Substitutions in a minibinder against an HTH merR-type domain-containing protein

The target is an HTH merR-type domain-containing protein, with the sequence: MNISELSKQSGLTTPTIRYYEQIKLLPKAKRKSNGYREYSDNDLKQLFLIQQAQQVGFSLTEIKSFLPSNVTSWDHDILIGVLESKIKDIEDLEQKLAISKQNLRMMITAINSKPDEITCEENAQRLLNLYYDNDKA

The starting binder is: MTLEEFIRRETKEFLKNQRKLAEYLAESEGEEDRAELIRLMKLEATRFRNNIDIAVIKARRAAQ

Predicted structure:
């Protein structure tokens, strides 16, 4: 199929497909005798796999590191290991976001509970001291 | 590899890839083509930031 047909069937635009070729995420297309690029059903399957991997949180650089040039070359145990590692990475990011959420709630509480006897400037220093100690956790 | 070496390598690769995407964006005239390239640039920036954050988390854990 030509690039226009590949674009239509994959749902990706022509510039995106050419970019994937340039970064070697998609194998370089062979040219027909008339000079036009020719793509196969394997190219379409590879674009589908790239899109699925992006959807679950992999970067293109990560996908390039584990994606075989042929979909039939996948090792089941290697794939499971890659997916399990990504899950652990996502769990680390979830914990970081949870800490950030907690810090915002503490900031709101500290603002709403400013002691009457201190100025806004003194309260700002009080808030800075609170976040310095909490950031060490 | 050290955290500093990892960040330097990942940043270099990220910037190289963003430059390539920007070249495709500059050459694209269609609104749909340009919108997808912009979306891809943003997605890759998010993945880059997440991967740096993960590396920092892991390095701090190993230091404890």
């Amino acid at each position: 199929m030509n690039i226009s047909e590949l674009s239509k069937q994959s749902g990706l635009t022509t510039p995106t497909i050419r970019y994937y070729e340039q970064i070697k995420l998609l194998p370089k297309a062979k040219r027909k005798s008339n000079g036009y690029r020719e793509y196969s059903d394997n190219d379409l399957k590879q674009l589908f796999l790239i899109q699925q991997a992006q959807q679950v949180g992999f970067s293109l650089t990560e996908i390039k590191s584990f994606l075989p040039s042929n979909v039939t070359s996948w090792d089941h145990d290697i794939l499971i290991g890659v997916l399990e590692s990504k899950i652990k990475d996502i769990e680390d990011l979830e914990q970081k976001l949870a800490i950030s959420k907690q810090n915002l709630r503490m900031m709101i509480t500290a603002i709403n509970s400013k002691p009457d006897e201190i100025t806004c400037e003194e309260n700002a220093q009080r808030l800075l001291n609170l976040y310095y100690d909490n950031d060490k956790a | 590899m050290t955290l500093e070496e990892f960040i330097r390598r990942e940043t270099k690769e990220f910037l190289k890839n963003q430059r390539k995407l920007a070249e495709y964006l500059a050459e694209s005239e269609g609104e749909e083509d340009r919108a997808e390239l912009i979306r891809l640039m943003k997605l890759e920036a998010t993945r880059f930031r997440n991967n740096i954050d993960i590396a920092v988390i892991k390095a701090r854990r190993a230091a404890q």

All structures and binding effects described here are computed rather than measured.

The first mutant, E13A+L21A+L37N, is predicted to impair binding severely relative to the starting design. Beforehand, binder L21 in helix 1 rests against target Y19, binder L37 in helix 2 lies on target P15, and binder E13 only grazes target T61. The mutant has no reliable placement on the target. Losing the nonpolar bulk of the leucines is a plausible cause, but the substitutions cannot be judged separately.

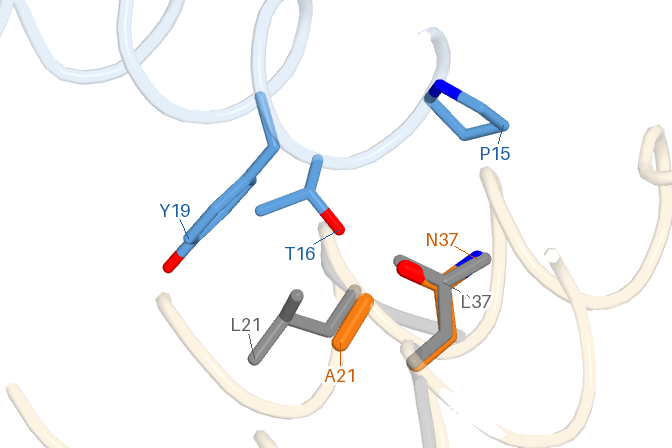
Binder L37N and L21A, overlaid on the earlier pose near target P15, T16 and Y19, with old side chains in gray, new ones in orange and target residues in blue. Only one of the repeated predictions is pictured each time, with dashes for its possible hydrogen bonds; a bond that most other predictions lack is treated as absent in the text.

L21Y is computed to be highly unfavorable. The binder's helix 1 leucine sits against target Y19, and with tyrosine in its place no dependable complex is predicted. The space beside Y19 may suit a compact aliphatic side chain better than a longer, rigid ring with a polar tip.

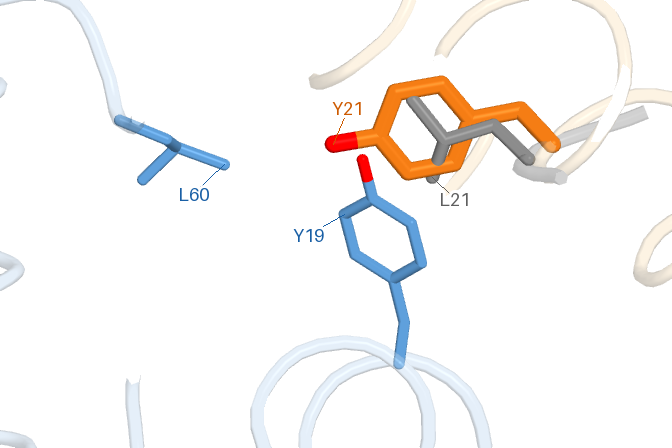
Binder L21Y, superposed on the earlier pose, with target Y19 and L60.

With N50R+D53Y+R61Y, the modelled interface deteriorates sharply. In helix 2 of the running best, N50 touches target L93, while binder D53 and R61 form salt bridges with target K96 and D92, respectively. The tyrosines carry no charge to maintain those pairings, which may be why the mutant lacks a clear binding mode, although the arginine could also contribute.

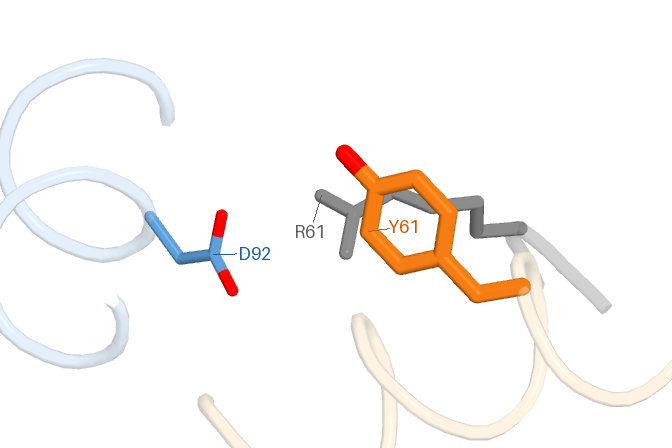
Binder R61Y beside target D92, overlaid on the earlier pose.

E44R is predicted to impair binding greatly. Binder E44, in helix 2, fits against target S59 and L60 and hydrogen bonds to the L60 backbone. A carboxylate can accept a hydrogen bond from a backbone NH, whereas the longer, positive arginine side chain is a donor. That mismatch probably explains why the mutant cannot be placed with confidence.

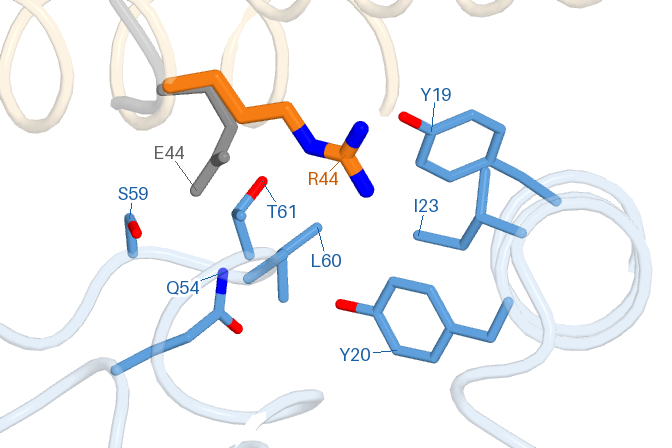
Binder E44R on the earlier pose, among target Y19, Y20, I23, Q54, S59, L60 and T61.

The computed effect of K58I is strongly unfavorable. Binder K58, late in helix 2, forms a salt bridge with target D89. Isoleucine offers neither the charge nor the reach of lysine, and the mutant's position on the target becomes uncertain, suggesting that this pairing helps anchor the end of the helix.

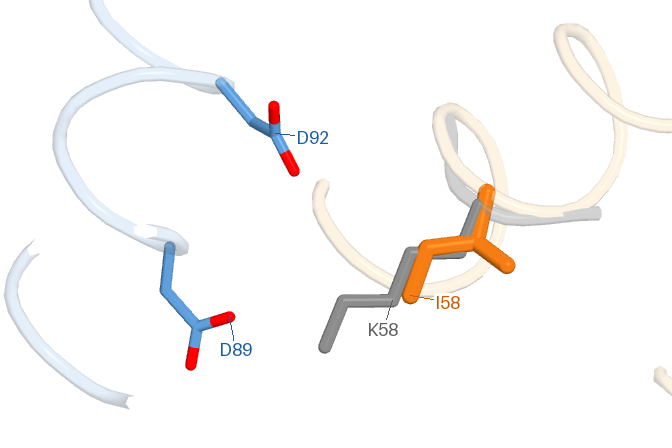
Binder K58I, superposed on the earlier pose, with target D89 and D92.

The modelled interface deteriorates badly with L21D+D33E+I57V. In the running best, L21 meets target Y19, while at opposite ends of helix 2, binder D33 touches target T13 and P15 and binder I57 lies against target D92 and K96. No trustworthy arrangement emerges for the mutant. Putting a charge against the Y19 ring looks the harshest change chemically, but it is not isolated here.

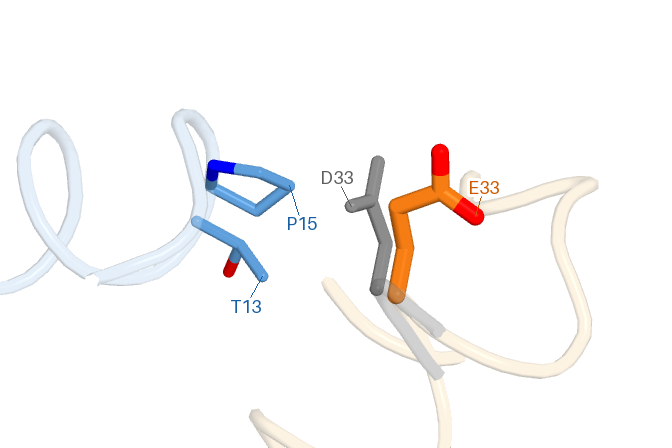
Binder D33E near target T13 and P15, overlaid on the earlier pose.

K20F+L43Q+R60E is computed to be very unfavorable. Originally, binder K20 in helix 1 leans on target Y19, binder L43 in helix 2 touches target Q54, and binder R60 has no persistent partner on the target. The mutant's binding mode is too uncertain to supply new contacts, and the old ones do not reveal which substitution is responsible.

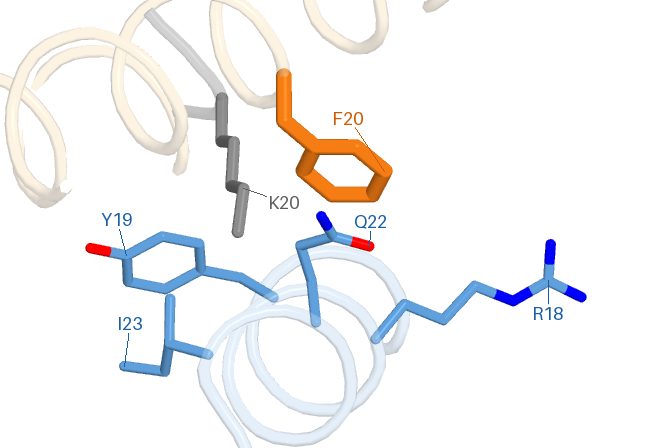
Binder K20F with target R18, Y19, Q22 and I23.

E44W+I57L+R61Q is predicted to impair binding substantially. Along binder helix 2, tryptophan removes the carboxylate that bonds to the backbone of target L60, leucine reshapes the side chain lying on target D92 and K96, and glutamine removes the charge paired with D92. No convincing complex results. As with E44R, loss of the backbone hydrogen bond may matter, though the other substitutions could share the blame.

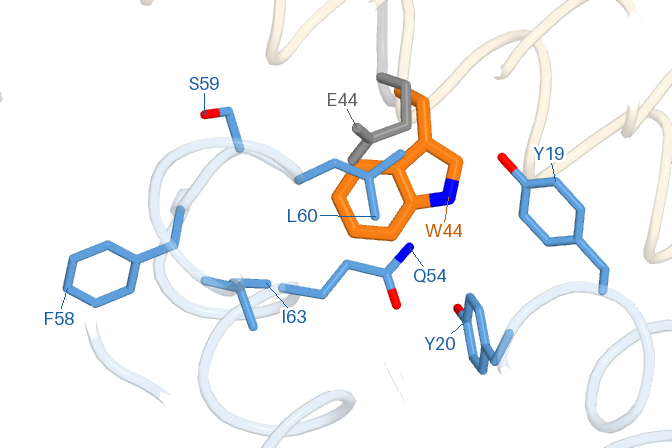
Binder E44W among target Y19, Y20, Q54, F58, S59, L60 and I63.

For E32A+D53E+R60E, the computed outcome is highly unfavorable. Among these helix 2 positions, binder E32 only brushes target T13, binder D53 pairs with target K96, and binder R60 makes no lasting target contact. Since D53E preserves the charge, the contacts do not explain why the mutant loses its defined placement. R60E also appears in an earlier unfavorable mutant, but neither case isolates it.

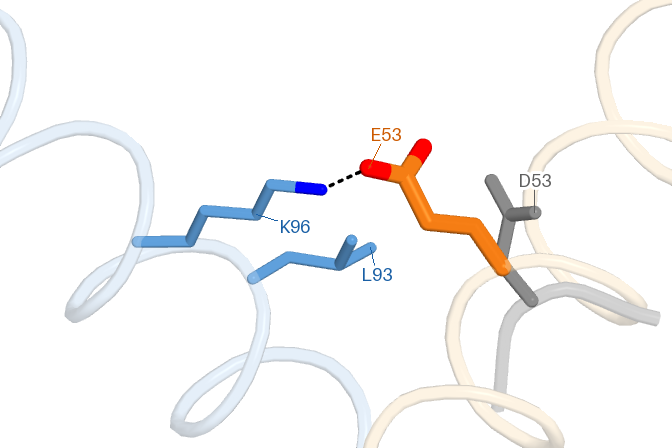
Binder D53E with target L93 and K96.

E32Q+E36Y+N51S makes the modelled interface deteriorate severely. Binder E36, early in helix 2, nestles against target L12 and T13 and hydrogen bonds to the T13 backbone and the side chains of target T13 and T16. Binder N51 bonds to target E62, and binder E32 is marginal to the interface. The mutant has no reliable pose, perhaps because tyrosine cannot reproduce the carboxylate's network, although the shorter serine may also fail to reach E62.

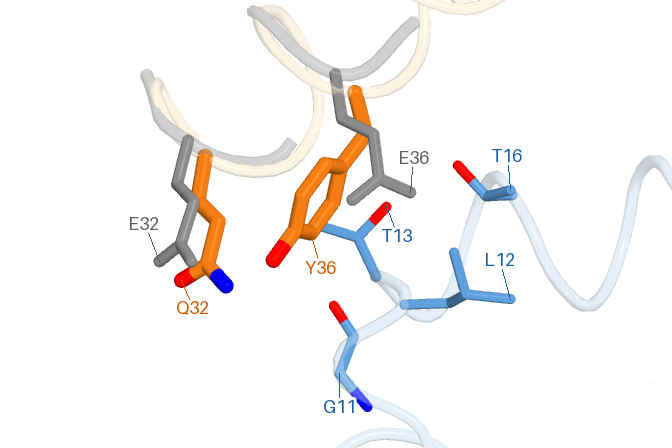
Binder E36Y and E32Q on the earlier pose, with target G11, L12, T13 and T16.

N17H is predicted to leave binding essentially unchanged. Binder N17, in helix 1, only skims target Y19, I23 and T61, whereas histidine hydrogen bonds to Y19 and T61 and rests on I23. Elsewhere, binder L40 loses its contact with target Y19, so gains and losses may cancel. The substitution is not carried forward.

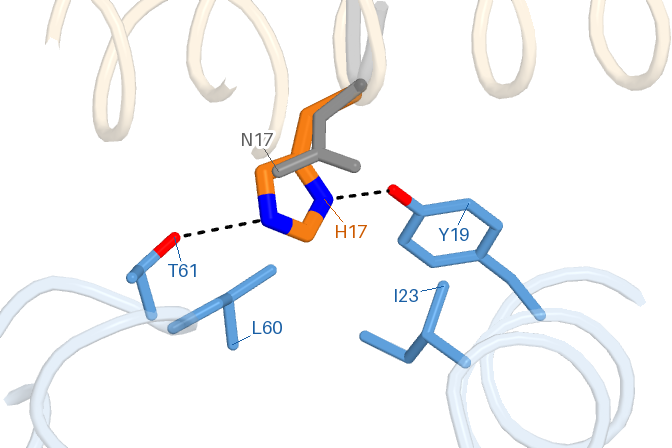
Binder N17H with target Y19, I23, L60 and T61.

S28V+L37D+I57K is computed to be strongly unfavorable. Binder S28, in the loop between the helices, hardly reaches target P15, which binder L37 covers. Aspartate would put a charge against that nonpolar ring, and lysine at binder position 57 would bring a positive charge near target K96. Either could account for the mutant's ill-defined placement.

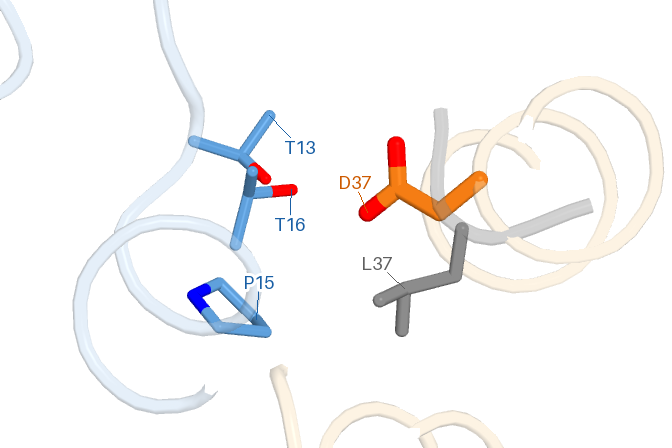
Binder L37D, superposed on the earlier pose, near target T13, P15 and T16.

D53Y by itself is predicted to impair binding greatly. Binder D53 lies against target K96 and forms a salt bridge with it, and the tyrosine mutant yields no dependable complex. This substitution is therefore enough to produce the kind of loss seen with N50R+D53Y+R61Y. The likely reason is that a bulky, neutral ring is a poor replacement for an acid next to the lysine.

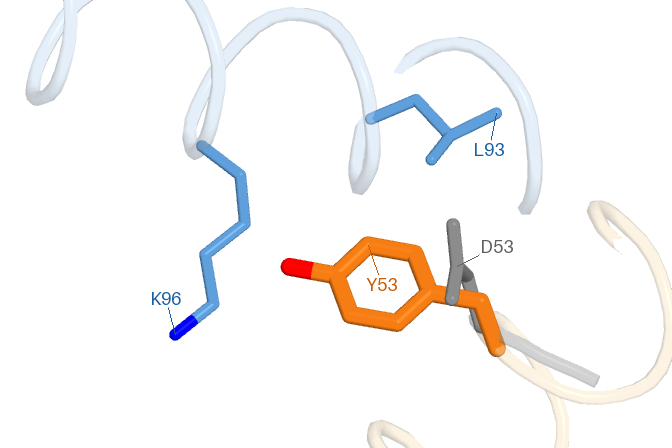
Binder D53Y with target L93 and K96.

K20Y is predicted to improve binding, and the mutant becomes the running best. The binder's helix 1 lysine touches only target Y19, while tyrosine keeps that contact and extends across target Q22 and I23. A broad ring probably covers this partly nonpolar face of the target helix better than a flexible, charged chain. The result also cautions against blaming the aromatic ring for the outcome of K20F+L43Q+R60E.

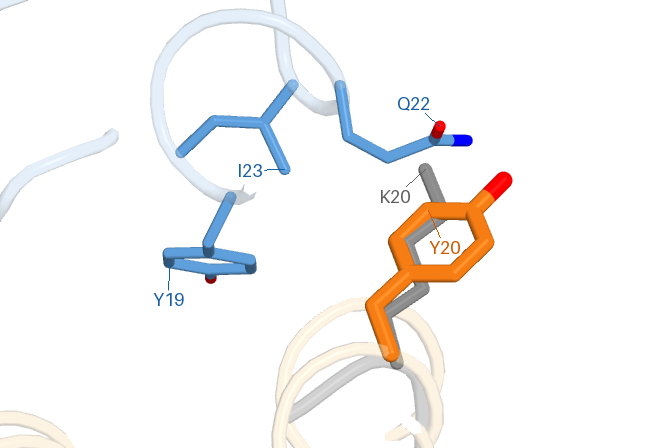
Binder K20Y with target Y19, Q22 and I23.

When E36N is added to the K20Y design, the modelled interface deteriorates sharply. Asparagine still touches target T13, but the glutamate's hydrogen bonds to target T13 and T16 disappear, as does its contact with target L12. Binder D33 also loses touch with T13. The shorter, neutral amide apparently cannot stand in for a carboxylate where this target loop turns into a helix.

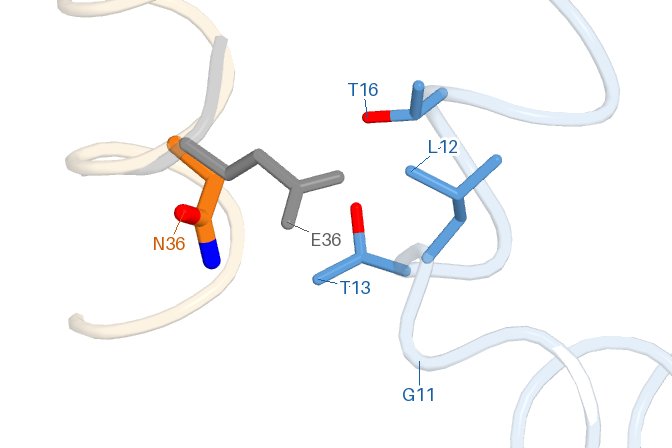
Binder E36N with target G11, L12, T13 and T16.

I57R is computed to be highly unfavorable. The binder's isoleucine lies against target D92 and K96, and with arginine there the binder has no well-defined position. Although arginine could in principle pair with D92, it would also add bulk and positive charge beside K96. The site seems to prefer the fit of isoleucine, consistent with the earlier combinations containing I57V, I57L or I57K.

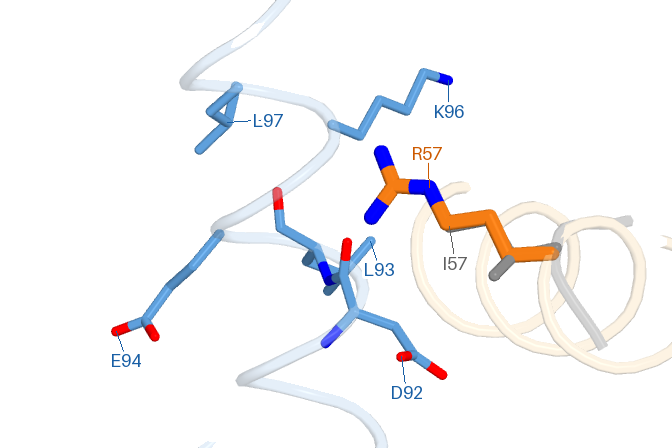
Binder I57R, overlaid on the earlier pose, with target D92, L93, E94, K96 and L97.

Y24F+R47L+D53E is computed to be roughly neutral and is not kept. In binder helix 1, F24 stays against target R18, Y19 and Q22 but lacks the tyrosine's hydrogen bond to the R18 backbone. In helix 2, L47 still touches target G57 and S59 but gives up the arginine's contact with target F58 and its bonds to the backbone of target Q54 and G57. Binder E53 retains the salt bridge to target K96 and also reaches target L93. Elsewhere, binder E13 gains contact with target T61, and binder L40 parts from target L60. These changes may offset one another, or each may be small.

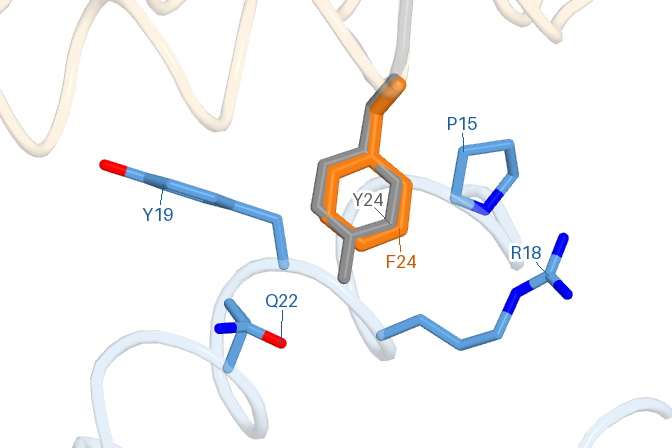
Binder Y24F with target P15, R18, Y19 and Q22.

With Y24F+N50Q+I54V, the modelled interface improves, and all three substitutions are carried forward. Binder F24 again loses the hydrogen bond to the backbone of target R18 while staying against target R18, Y19 and Q22. In binder helix 2, Q50 touches target L93 as asparagine did, and V54 keeps the isoleucine's contacts with target D89 and L93. No new partner explains the gain. A subtly better fit is possible, but no single substitution can be credited.

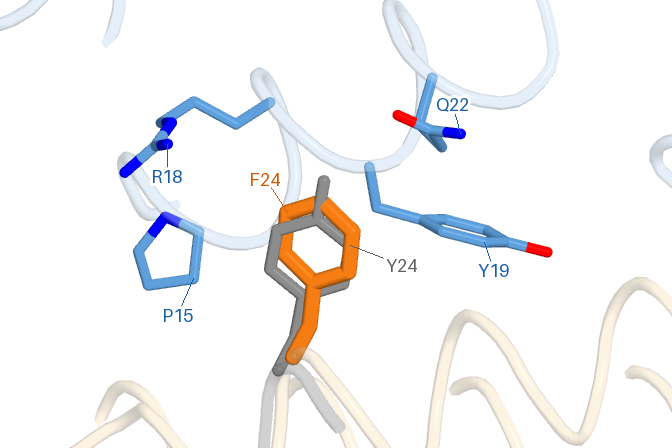
Binder Y24F beside target P15, R18, Y19 and Q22.

The best design overall carries K20Y+Y24F+N50Q+I54V. Its interface is modelled with confidence, and it is predicted to bind far better than the starting design.

Its sequence is: MTLEEFIRRETKEFLKNQRYLAEFLAESEGEEDRAELIRLMKLEATRFRQNIDVAVIKARRAAQ

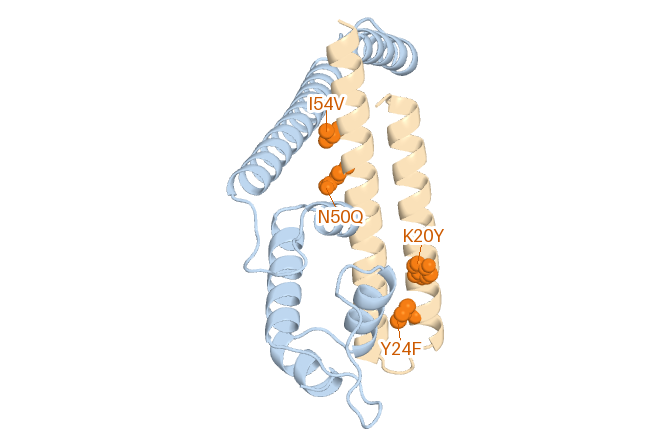
The whole final complex, with the target in pale blue, the binder in pale orange and the side chains that differ from the start as orange spheres.

Against this target, the predictions favor a binder whose helix 1 covers the surface around target Y19 with aromatic and aliphatic side chains. Tyrosine at position 20 extends that coverage to target Q22 and I23, leucine is preferred to tyrosine at 21, and the ring at 24 appears not to need its hydroxyl. From helix 2, binder L37 and L40 add nonpolar contact with target P15, Y19 and L60.

Elsewhere on helix 2, the predictions favor glutamate at 36 for hydrogen bonds to target T13 and T16, and glutamate at 44 for the backbone of target L60. They also favor complementary charges: an acid at binder position 53 for target K96, lysine at 58 for target D89 and, less certainly, arginine at 61 for target D92. Uncharged side chains fit between these, with isoleucine at 57 and, in the best design, glutamine at 50 and valine at 54. The changes to avoid are shortening and neutralizing binder E36, placing arginine at 44 or 57, and swapping the charges at 53 or 58 for hydrophobic groups. Polar replacements for binder L21 and L37 also look risky, though that evidence comes only from combined substitutions.